User: The target is a tail assembly chaperone from Alphaproteobacteria, with this sequence: MDFDDQLRRYFGTDDPTTVTPAALEAGIDRMKVDFGMEKDKGRKFALWALMYMLGAAPDLDVAFSDEADRNTARDFMDMMAKTQGGG

The starting nanobody, numbered sequentially along its chain, is: QVQLVESGGGLVQAGGSLRLSCAASGIPFSITVMAWYRQDPGKQRALVARIALLNVAVYDDSVKGRFTISRDNAKNTVHLQMNSLKPEDTAVYYCNARSPMGSPEYWGQGTQVTVSS

The two are predicted to dock like this:
């Protein structure tokens, strides 16, 4: 999973803090369209995970029909909570 | 229950600085999107700054370079450092917390910032 490549694809930079709010919203909208059309489970999850880190992911029930995929997403959320520390 | 408690507002002269703080409890803070909004009388709340996971922060153009949002996951706090304040920065500032998926979303009670000329 290479988030830097995805950031460059959707935003033209691997540092989203340099992107205006309007451009961030537009790029996230494109990611949501691509997510809805994506058939490969790995690429679909990578898109969801990046949207989650940018603060704009679809709800798990909307994003994934398969419970196994939702559980994988929950495991990712748990991992992010540990990596983000102290809470 | 979820609580968001703002502090650090007040009266300051133009060109001065303030540091707003928001202490959060009852949420999974480290994976929560934290933000500061402002509200002018008769208007909708407007985003000032937002910080998501992995230090991803976004600013309104009017505050870029003057305001800095930061989070301390160990203390469950988010801060807004407000430098080079102008009279037009006068507003009620609200702490906002939401899931990266949009819901649930929570608001603080607000803290007044007044910048005199």
């Amino acid at each position: 999973m290479d988030f830097d490549d995805q950031l460059r694809r959707y935003f033209g930079t691997d540092d989203p803090t340099t992107v205006t709010p309007a451009a961030l919203e537009a790029g996230i909208d494109r990611m949501k369209v691509d997510f809805g059309m994506e058939k490969d489970k790995g690429r679909k999850f990578a898109l969801w995970a990046l949207m989650y880190m940018l603060g704009a992911a679809p709800d798990l029930d909307v994003a994934f029909s398969d419970e196994a995929d939702r559980n994988t997403a929950r495991d990712f959320m748990d991992m992010m909570a540990k990596t983000q520390g102290g809470g | 229950q979820v609580q968001l408690v703002e502090s650090g507002g007040g009266l300051v002269q133009a060109g001065g600085s303030l540091r707003l703080s928001c202490a959060a409890s009852g949420i999974p803070f480290s994976i929560t999107v934290m933000a500061w909004y402002r509200q002018d009388p008769g208007k909708q709340r407007a985003l000032v700054a937002r910080i998501a996971l992995l230090n991803v922060a976004v600013y309104d153009d009017s505050v870029k370079g003057r305001f800095t949002i930061s989070r301390d996951n160990a203390k469950n706090t988010v801060h807004l450092q407000m430098n080079s304040l102008k009279p037009e920065d006068t507003a009620v500032y609200y702490c906002n917390a939401r899931s990266p998926m949009g819901s649930p979303e929570y608001w603080g009670q607000g803290t007044q910032v007044t910048v005199s000329s």

Where does it sit?

Expert: It covers helical patches around target Tyr52 and Met80, plus the loop from Gly55 to Asp59. All structures and outcomes here are computed rather than measured.

User: Does binding rise after the nanobody changes Ser30Gln/Leu53Tyr/Met101Lys?

Expert: No, predicted binding falls, and no reliable pose emerges. Binder Met101 originally rests against target Leu60 and Met77, greasy neighbours that may suit lysine poorly, though any of the three changes could be responsible.

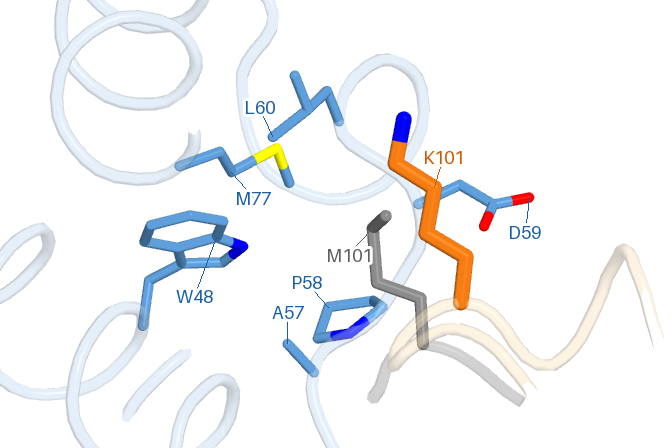
Met101Lys is shown near target Leu60 and Met77, with the old side chain gray, the new one orange and target residues blue. Each close-up shows one of several predicted models, with close polar atoms joined by dashes; only those that persist from model to model count as bonds in the text.

User: Tell me whether Ile31Phe/Arg98Gly improves affinity.

Expert: No, modelled affinity drops, and the placement is uncertain. Phenylalanine may crowd target Met80 and Ala81, where isoleucine fits, while glycine cannot make arginine's side-chain hydrogen bond to the target Gly55 backbone.

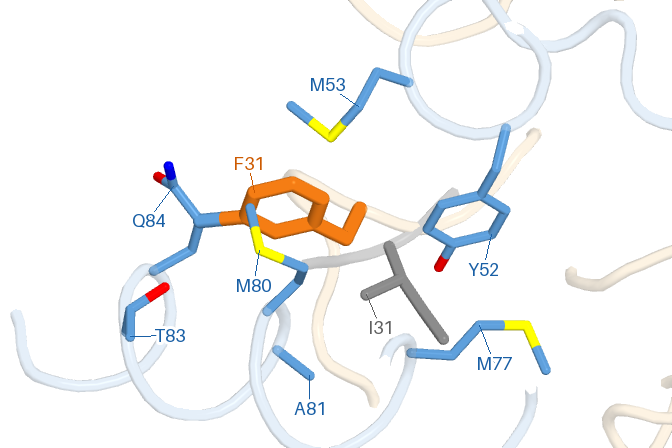
Ile31Phe is shown beside target Met80 and Ala81.

User: Might Asn55Thr/Ala57Ser/Tyr59Ser bind more poorly?

Expert: Yes, poorer binding is expected, with no dependable pose. The original residues at most graze target Thr17 and Pro21, so contacts do not explain the loss.

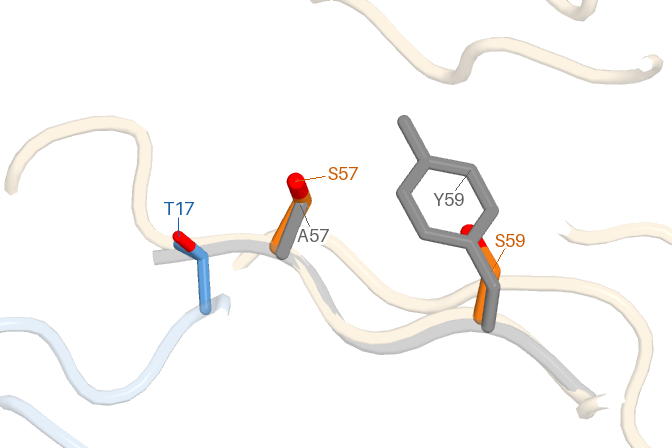
Tyr59Ser and Ala57Ser are overlaid on the earlier pose, with target Thr17.

User: Determine whether binding rises after Arg50Tyr/Val56Trp.

Expert: Yes, predicted binding rises, and this becomes the working design. In CDR2, Arg50 has no steady partner, whereas tyrosine meets target Leu24 and hydrogen-bonds to the target Leu54 backbone. Tryptophan keeps valine's contacts with target Pro16 and Leu54 and also reaches Leu7. Together, the rings probably fill this hydrophobic patch better.

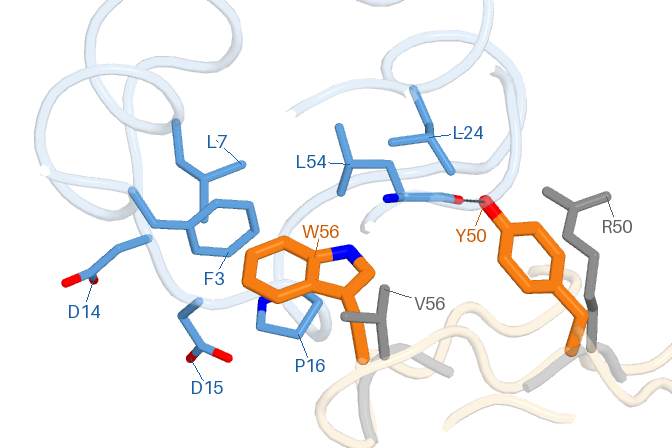
Val56Trp and Arg50Tyr appear with target Leu7, Pro16, Leu24 and Leu54.

User: Does Ser30Glu/Pro100Ser improve affinity?

Expert: No, computed affinity drops. Glutamate lies against target Ala81 and Gln84 but loses serine's hydrogen bonds to them. Binder Ser100 adds a bond to the target Tyr52 backbone, yet proline's packing and binder Arg98's bond at target Gly55 disappear. The losses may outweigh the gains.

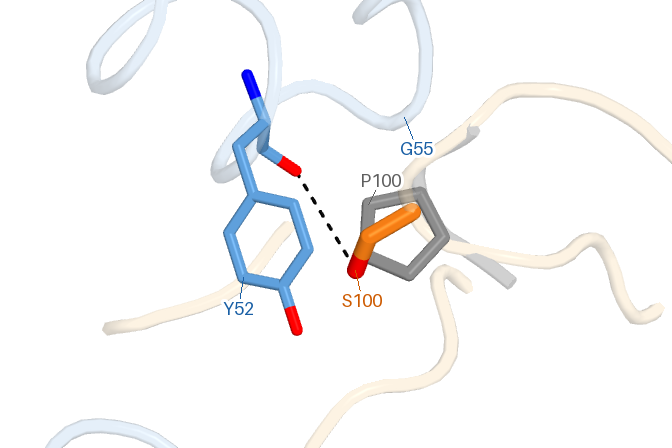
Pro100Ser is shown with target Tyr52 and Gly55.

User: Might Leu54Ile/Ser99Glu weaken binding?

Expert: Yes, far poorer binding is expected, without a trustworthy pose. Binder Leu54 normally touches target Met80 and bonds through its backbone to Gln84, while binder Ser99 has no steady contact. Isoleucine's different shape may disturb that fit.

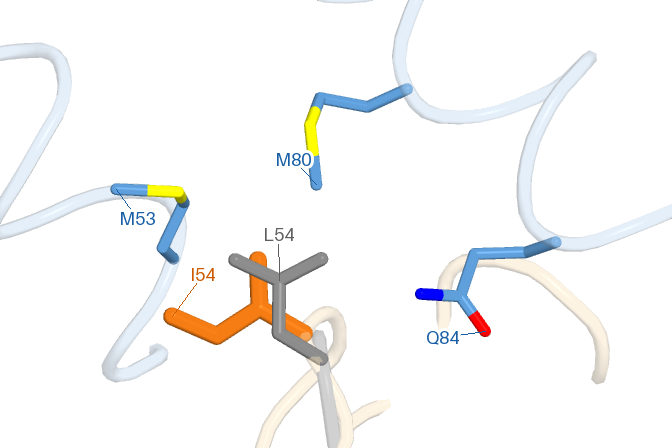
Leu54Ile appears among target Met53, Met80 and Gln84.

User: Does binding rise after Ser30Glu/Ser99Glu/Pro100Ser?

Expert: Yes, predicted binding rises, and all three changes join the working design. Binder Glu30 retains the backbone bond to target Gln84, and binder Ser100 gains a bond to target Tyr52. Only Ser99Glu separates this variant from the losing Ser30Glu/Pro100Ser, so it makes the difference in this setting. Its faint contact with target Gly55 does not explain why.

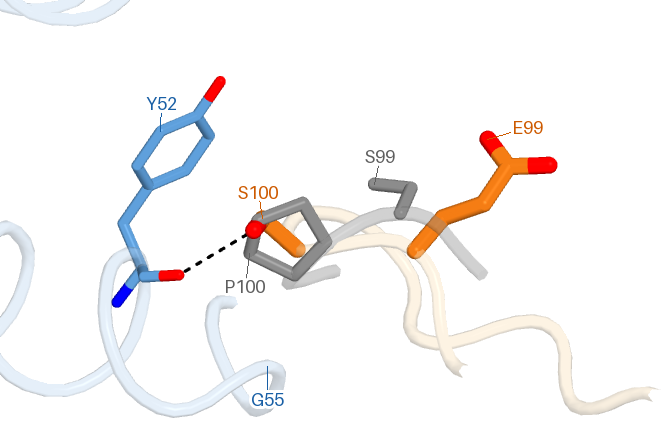
Pro100Ser and Ser99Glu are shown with target Tyr52 and Gly55.

User: Tell me whether Ala57Thr/Arg98Lys improves affinity.

Expert: Yes, modelled affinity improves, and both changes are kept. Before and after, these positions only brush target Pro16 and Gly55, respectively. Binder Trp56 gains contact with target Val19 and Leu24, so the benefit may be indirect.

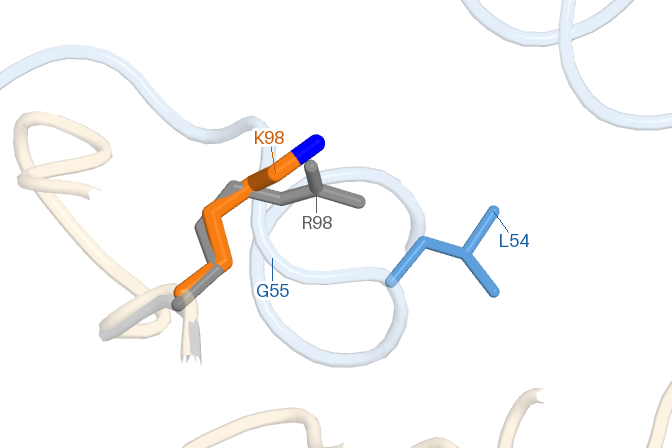
Arg98Lys appears near target Leu54 and Gly55.

User: Might Glu30Ser/Glu99Thr bind more poorly?

Expert: Yes, poorer binding is expected. The changed positions keep their contacts at target Gln84 and Gly55, but binder Ser103 loses its hydrogen bond to the target Gly55 backbone. That, or removing two negative charges, may contribute.

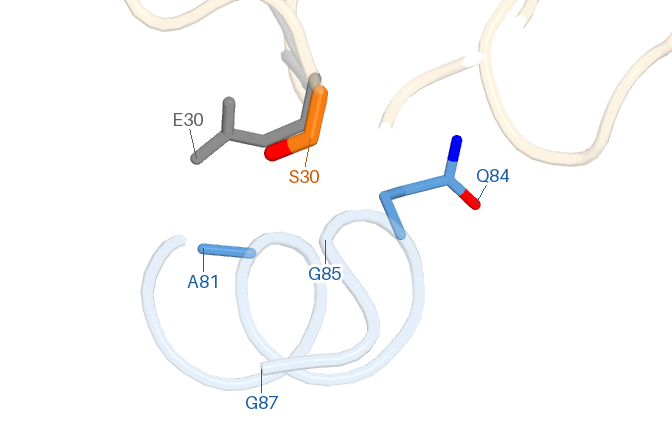
Glu30Ser is shown beside target Ala81 and Gln84.

User: Determine whether binding rises after Leu54Val/Glu99Arg.

Expert: No, predicted binding falls sharply. The shorter valine touches target Met53 instead of Met80 and loses the backbone bond to Gln84. Arginine still only skims target Gly55, though its reversed charge could also matter.

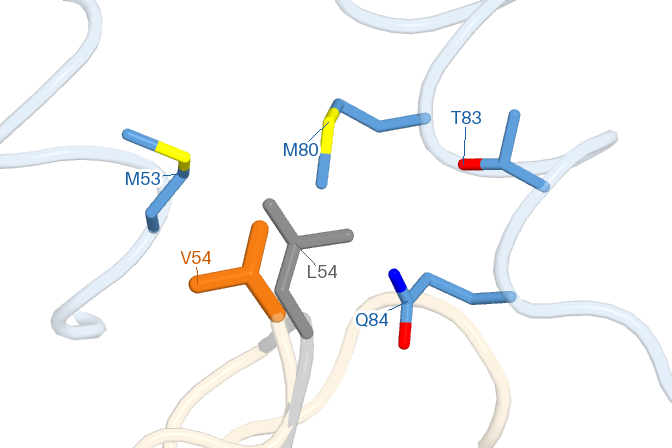
Leu54Val appears with target Met53, Met80 and Gln84.

User: Does Glu99Arg/Gly102Pro improve affinity?

Expert: No, computed affinity drops. Binder position 99 stays peripheral, but positions 100 and 102 lose their backbone bonds with target Ala57. Proline is rigid and lacks an amide hydrogen, which probably disrupts this pairing of loops.

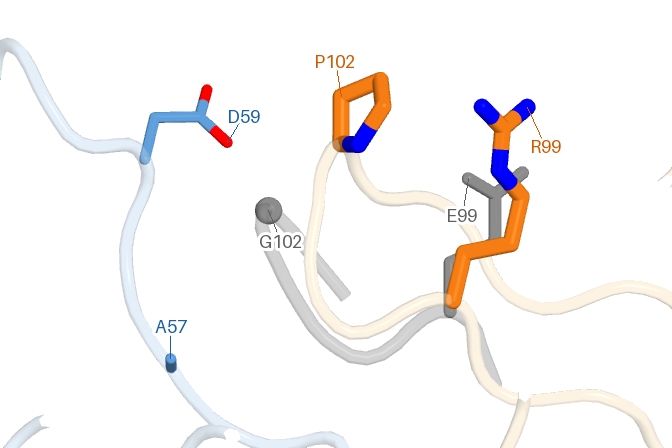
Gly102Pro and Glu99Arg are shown with target Ala57 and Asp59.

User: Might Glu30Asn/Ser100Gly/Gly102Arg weaken binding?

Expert: Yes, weaker binding is expected. CDR3 still pairs with target Ala57, but glycine gives up serine's packing and hydrogen bond at target Tyr52. Binder position 30 trades a bond to target Gln84 for one to Ala81. Either shift could contribute.

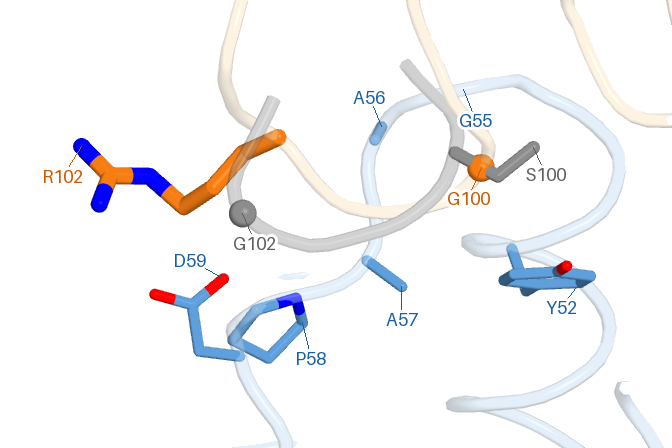
Ser100Gly and Gly102Arg appear with target Tyr52 and Ala57.

User: Does binding rise after Leu54Tyr/Tyr59Leu/Ser103Lys?

Expert: No, predicted binding falls steeply. The new tyrosine reaches target Met53 and Thr83, but binder positions 30 and 54 lose their backbone bonds to target Gln84. Lysine forfeits serine's bond to target Gly55, while binder position 59 remains marginal. The added contacts apparently cannot compensate.

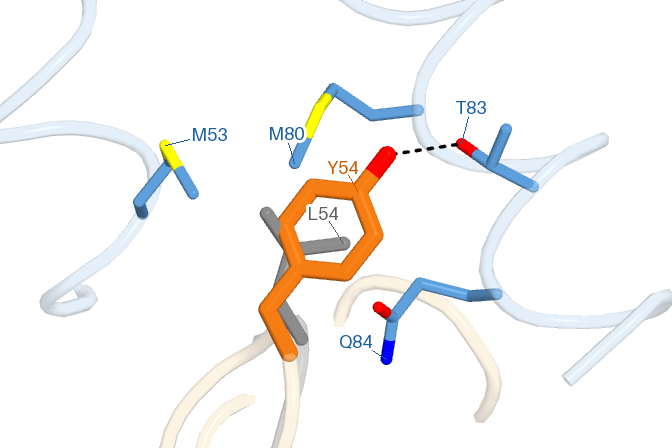
Leu54Tyr is shown among target Met53, Met80, Thr83 and Gln84.

User: Tell me whether Tyr50Gly/Tyr59Val improves affinity.

Expert: No, modelled affinity drops greatly, leaving no reliable pose. Glycine removes the side chain that meets target Leu24 and bonds to target Leu54. Since binder Tyr59 only grazes the target, losing Tyr50 is the likelier cause.

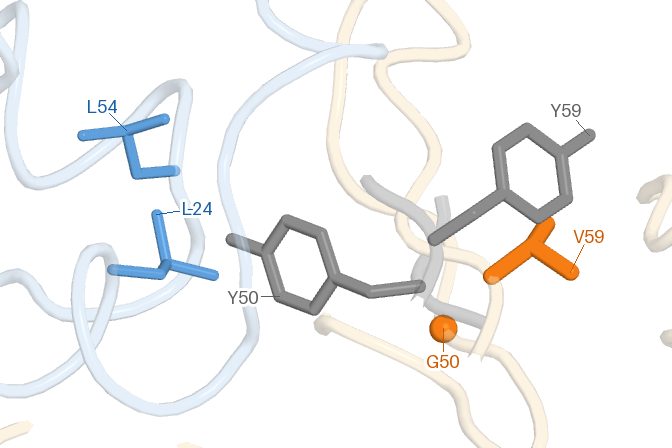
Tyr59Val and Tyr50Gly appear with target Leu24 and Leu54.

User: Might Leu53Asn/Glu99Leu bind more poorly?

Expert: Yes, far poorer binding is expected, and the placement is unresolved. Binder Leu53 nestles among target Tyr52, Met53, Met80 and Gln84, a largely nonpolar setting that probably disfavors asparagine. Losing binder Glu99 may add to the cost.

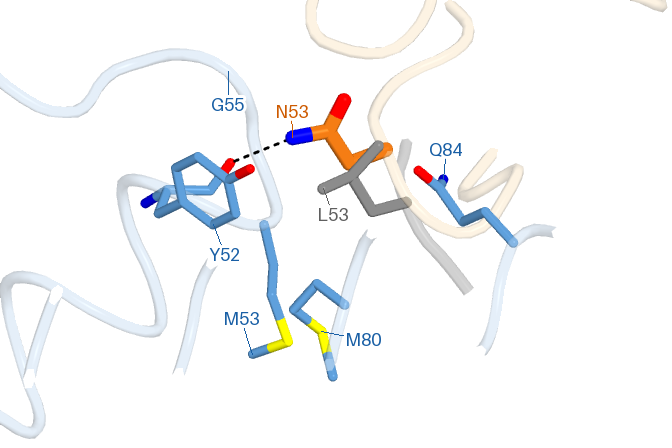
Leu53Asn is shown with target Tyr52, Met53, Met80 and Gln84.

User: Determine whether binding rises after Leu54Lys/Gly102Asp/Ser103Ala.

Expert: No, predicted binding falls sharply. Lysine and aspartate preserve the old contacts, although a charge against target Met80 may be costly. Alanine lacks the hydroxyl that bonds to target Gly55, and binder Glu30 lets go of target Gln84.

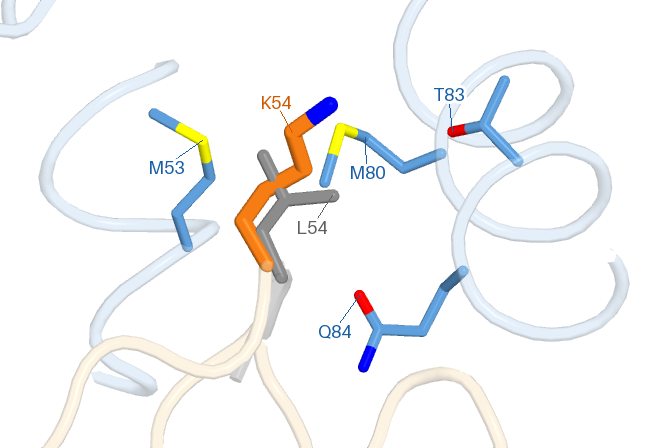
Leu54Lys appears beside target Met80 and Gln84.

User: Does Leu53Ile/Gly102Arg improve affinity?

Expert: No, computed affinity drops greatly. Isoleucine loses leucine's contact with target Met80, and backbone bonds to target Gln84 and Ala57 vanish. The earlier Gly102Arg variant keeps the Ala57 pairing, which suggests that isoleucine's branching near the backbone contributes.

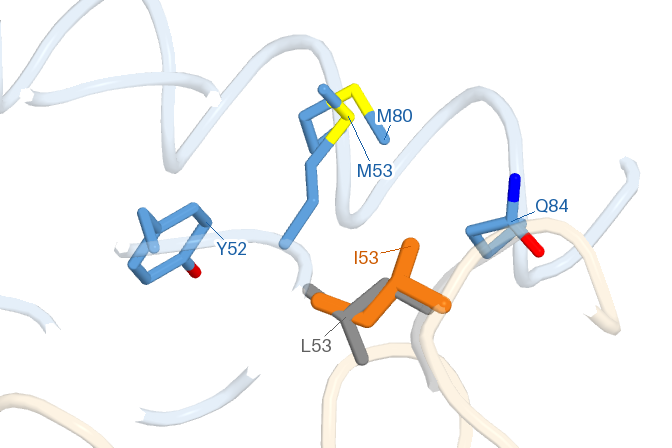
Leu53Ile is shown among target Tyr52, Met53, Met80 and Gln84.

User: Which design is best overall?

Expert: The working design, carrying Ser30Glu/Arg50Tyr/Val56Trp/Ala57Thr/Arg98Lys/Ser99Glu/Pro100Ser, is predicted to bind far better than the start, with a confidently modelled interface. Its sequence is: QVQLVESGGGLVQAGGSLRLSCAASGIPFEITVMAWYRQDPGKQRALVAYIALLNWTVYDDSVKGRFTISRDNAKNTVHLQMNSLKPEDTAVYYCNAKESMGSPEYWGQGTQVTVSS

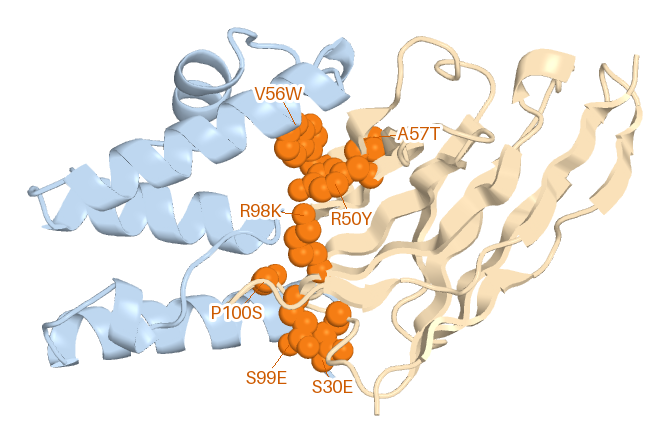
The final complex shows the target in pale blue and the binder in pale orange, with side chains that differ from the start as orange spheres.

User: What does this target want from a binder?

Expert: The predictions favor a hydrophobic CDR2. Aromatic binder Tyr50 and Trp56, helped by Val58, cover the patch around target Pro16, Leu24 and Leu54. Binder Leu53 and Leu54 fit against target Met80, while the backbones of binder positions 30 and 54 hold target Gln84.

In CDR3, they favor small Ser100, Gly102 and Ser103 for hydrogen bonds to the target backbone at Tyr52, Ala57 and Gly55, with nonpolar binder Met101 against target Leu60 and Met77. Glutamate is favored at binder position 99 despite little contact.

They disfavor variants that replace either CDR2 leucine, even with isoleucine, remove the binder's Tyr50 ring, or put proline or charged residues at binder positions 101 to 103. Because those changes come in combinations, the blame on each remains an inference.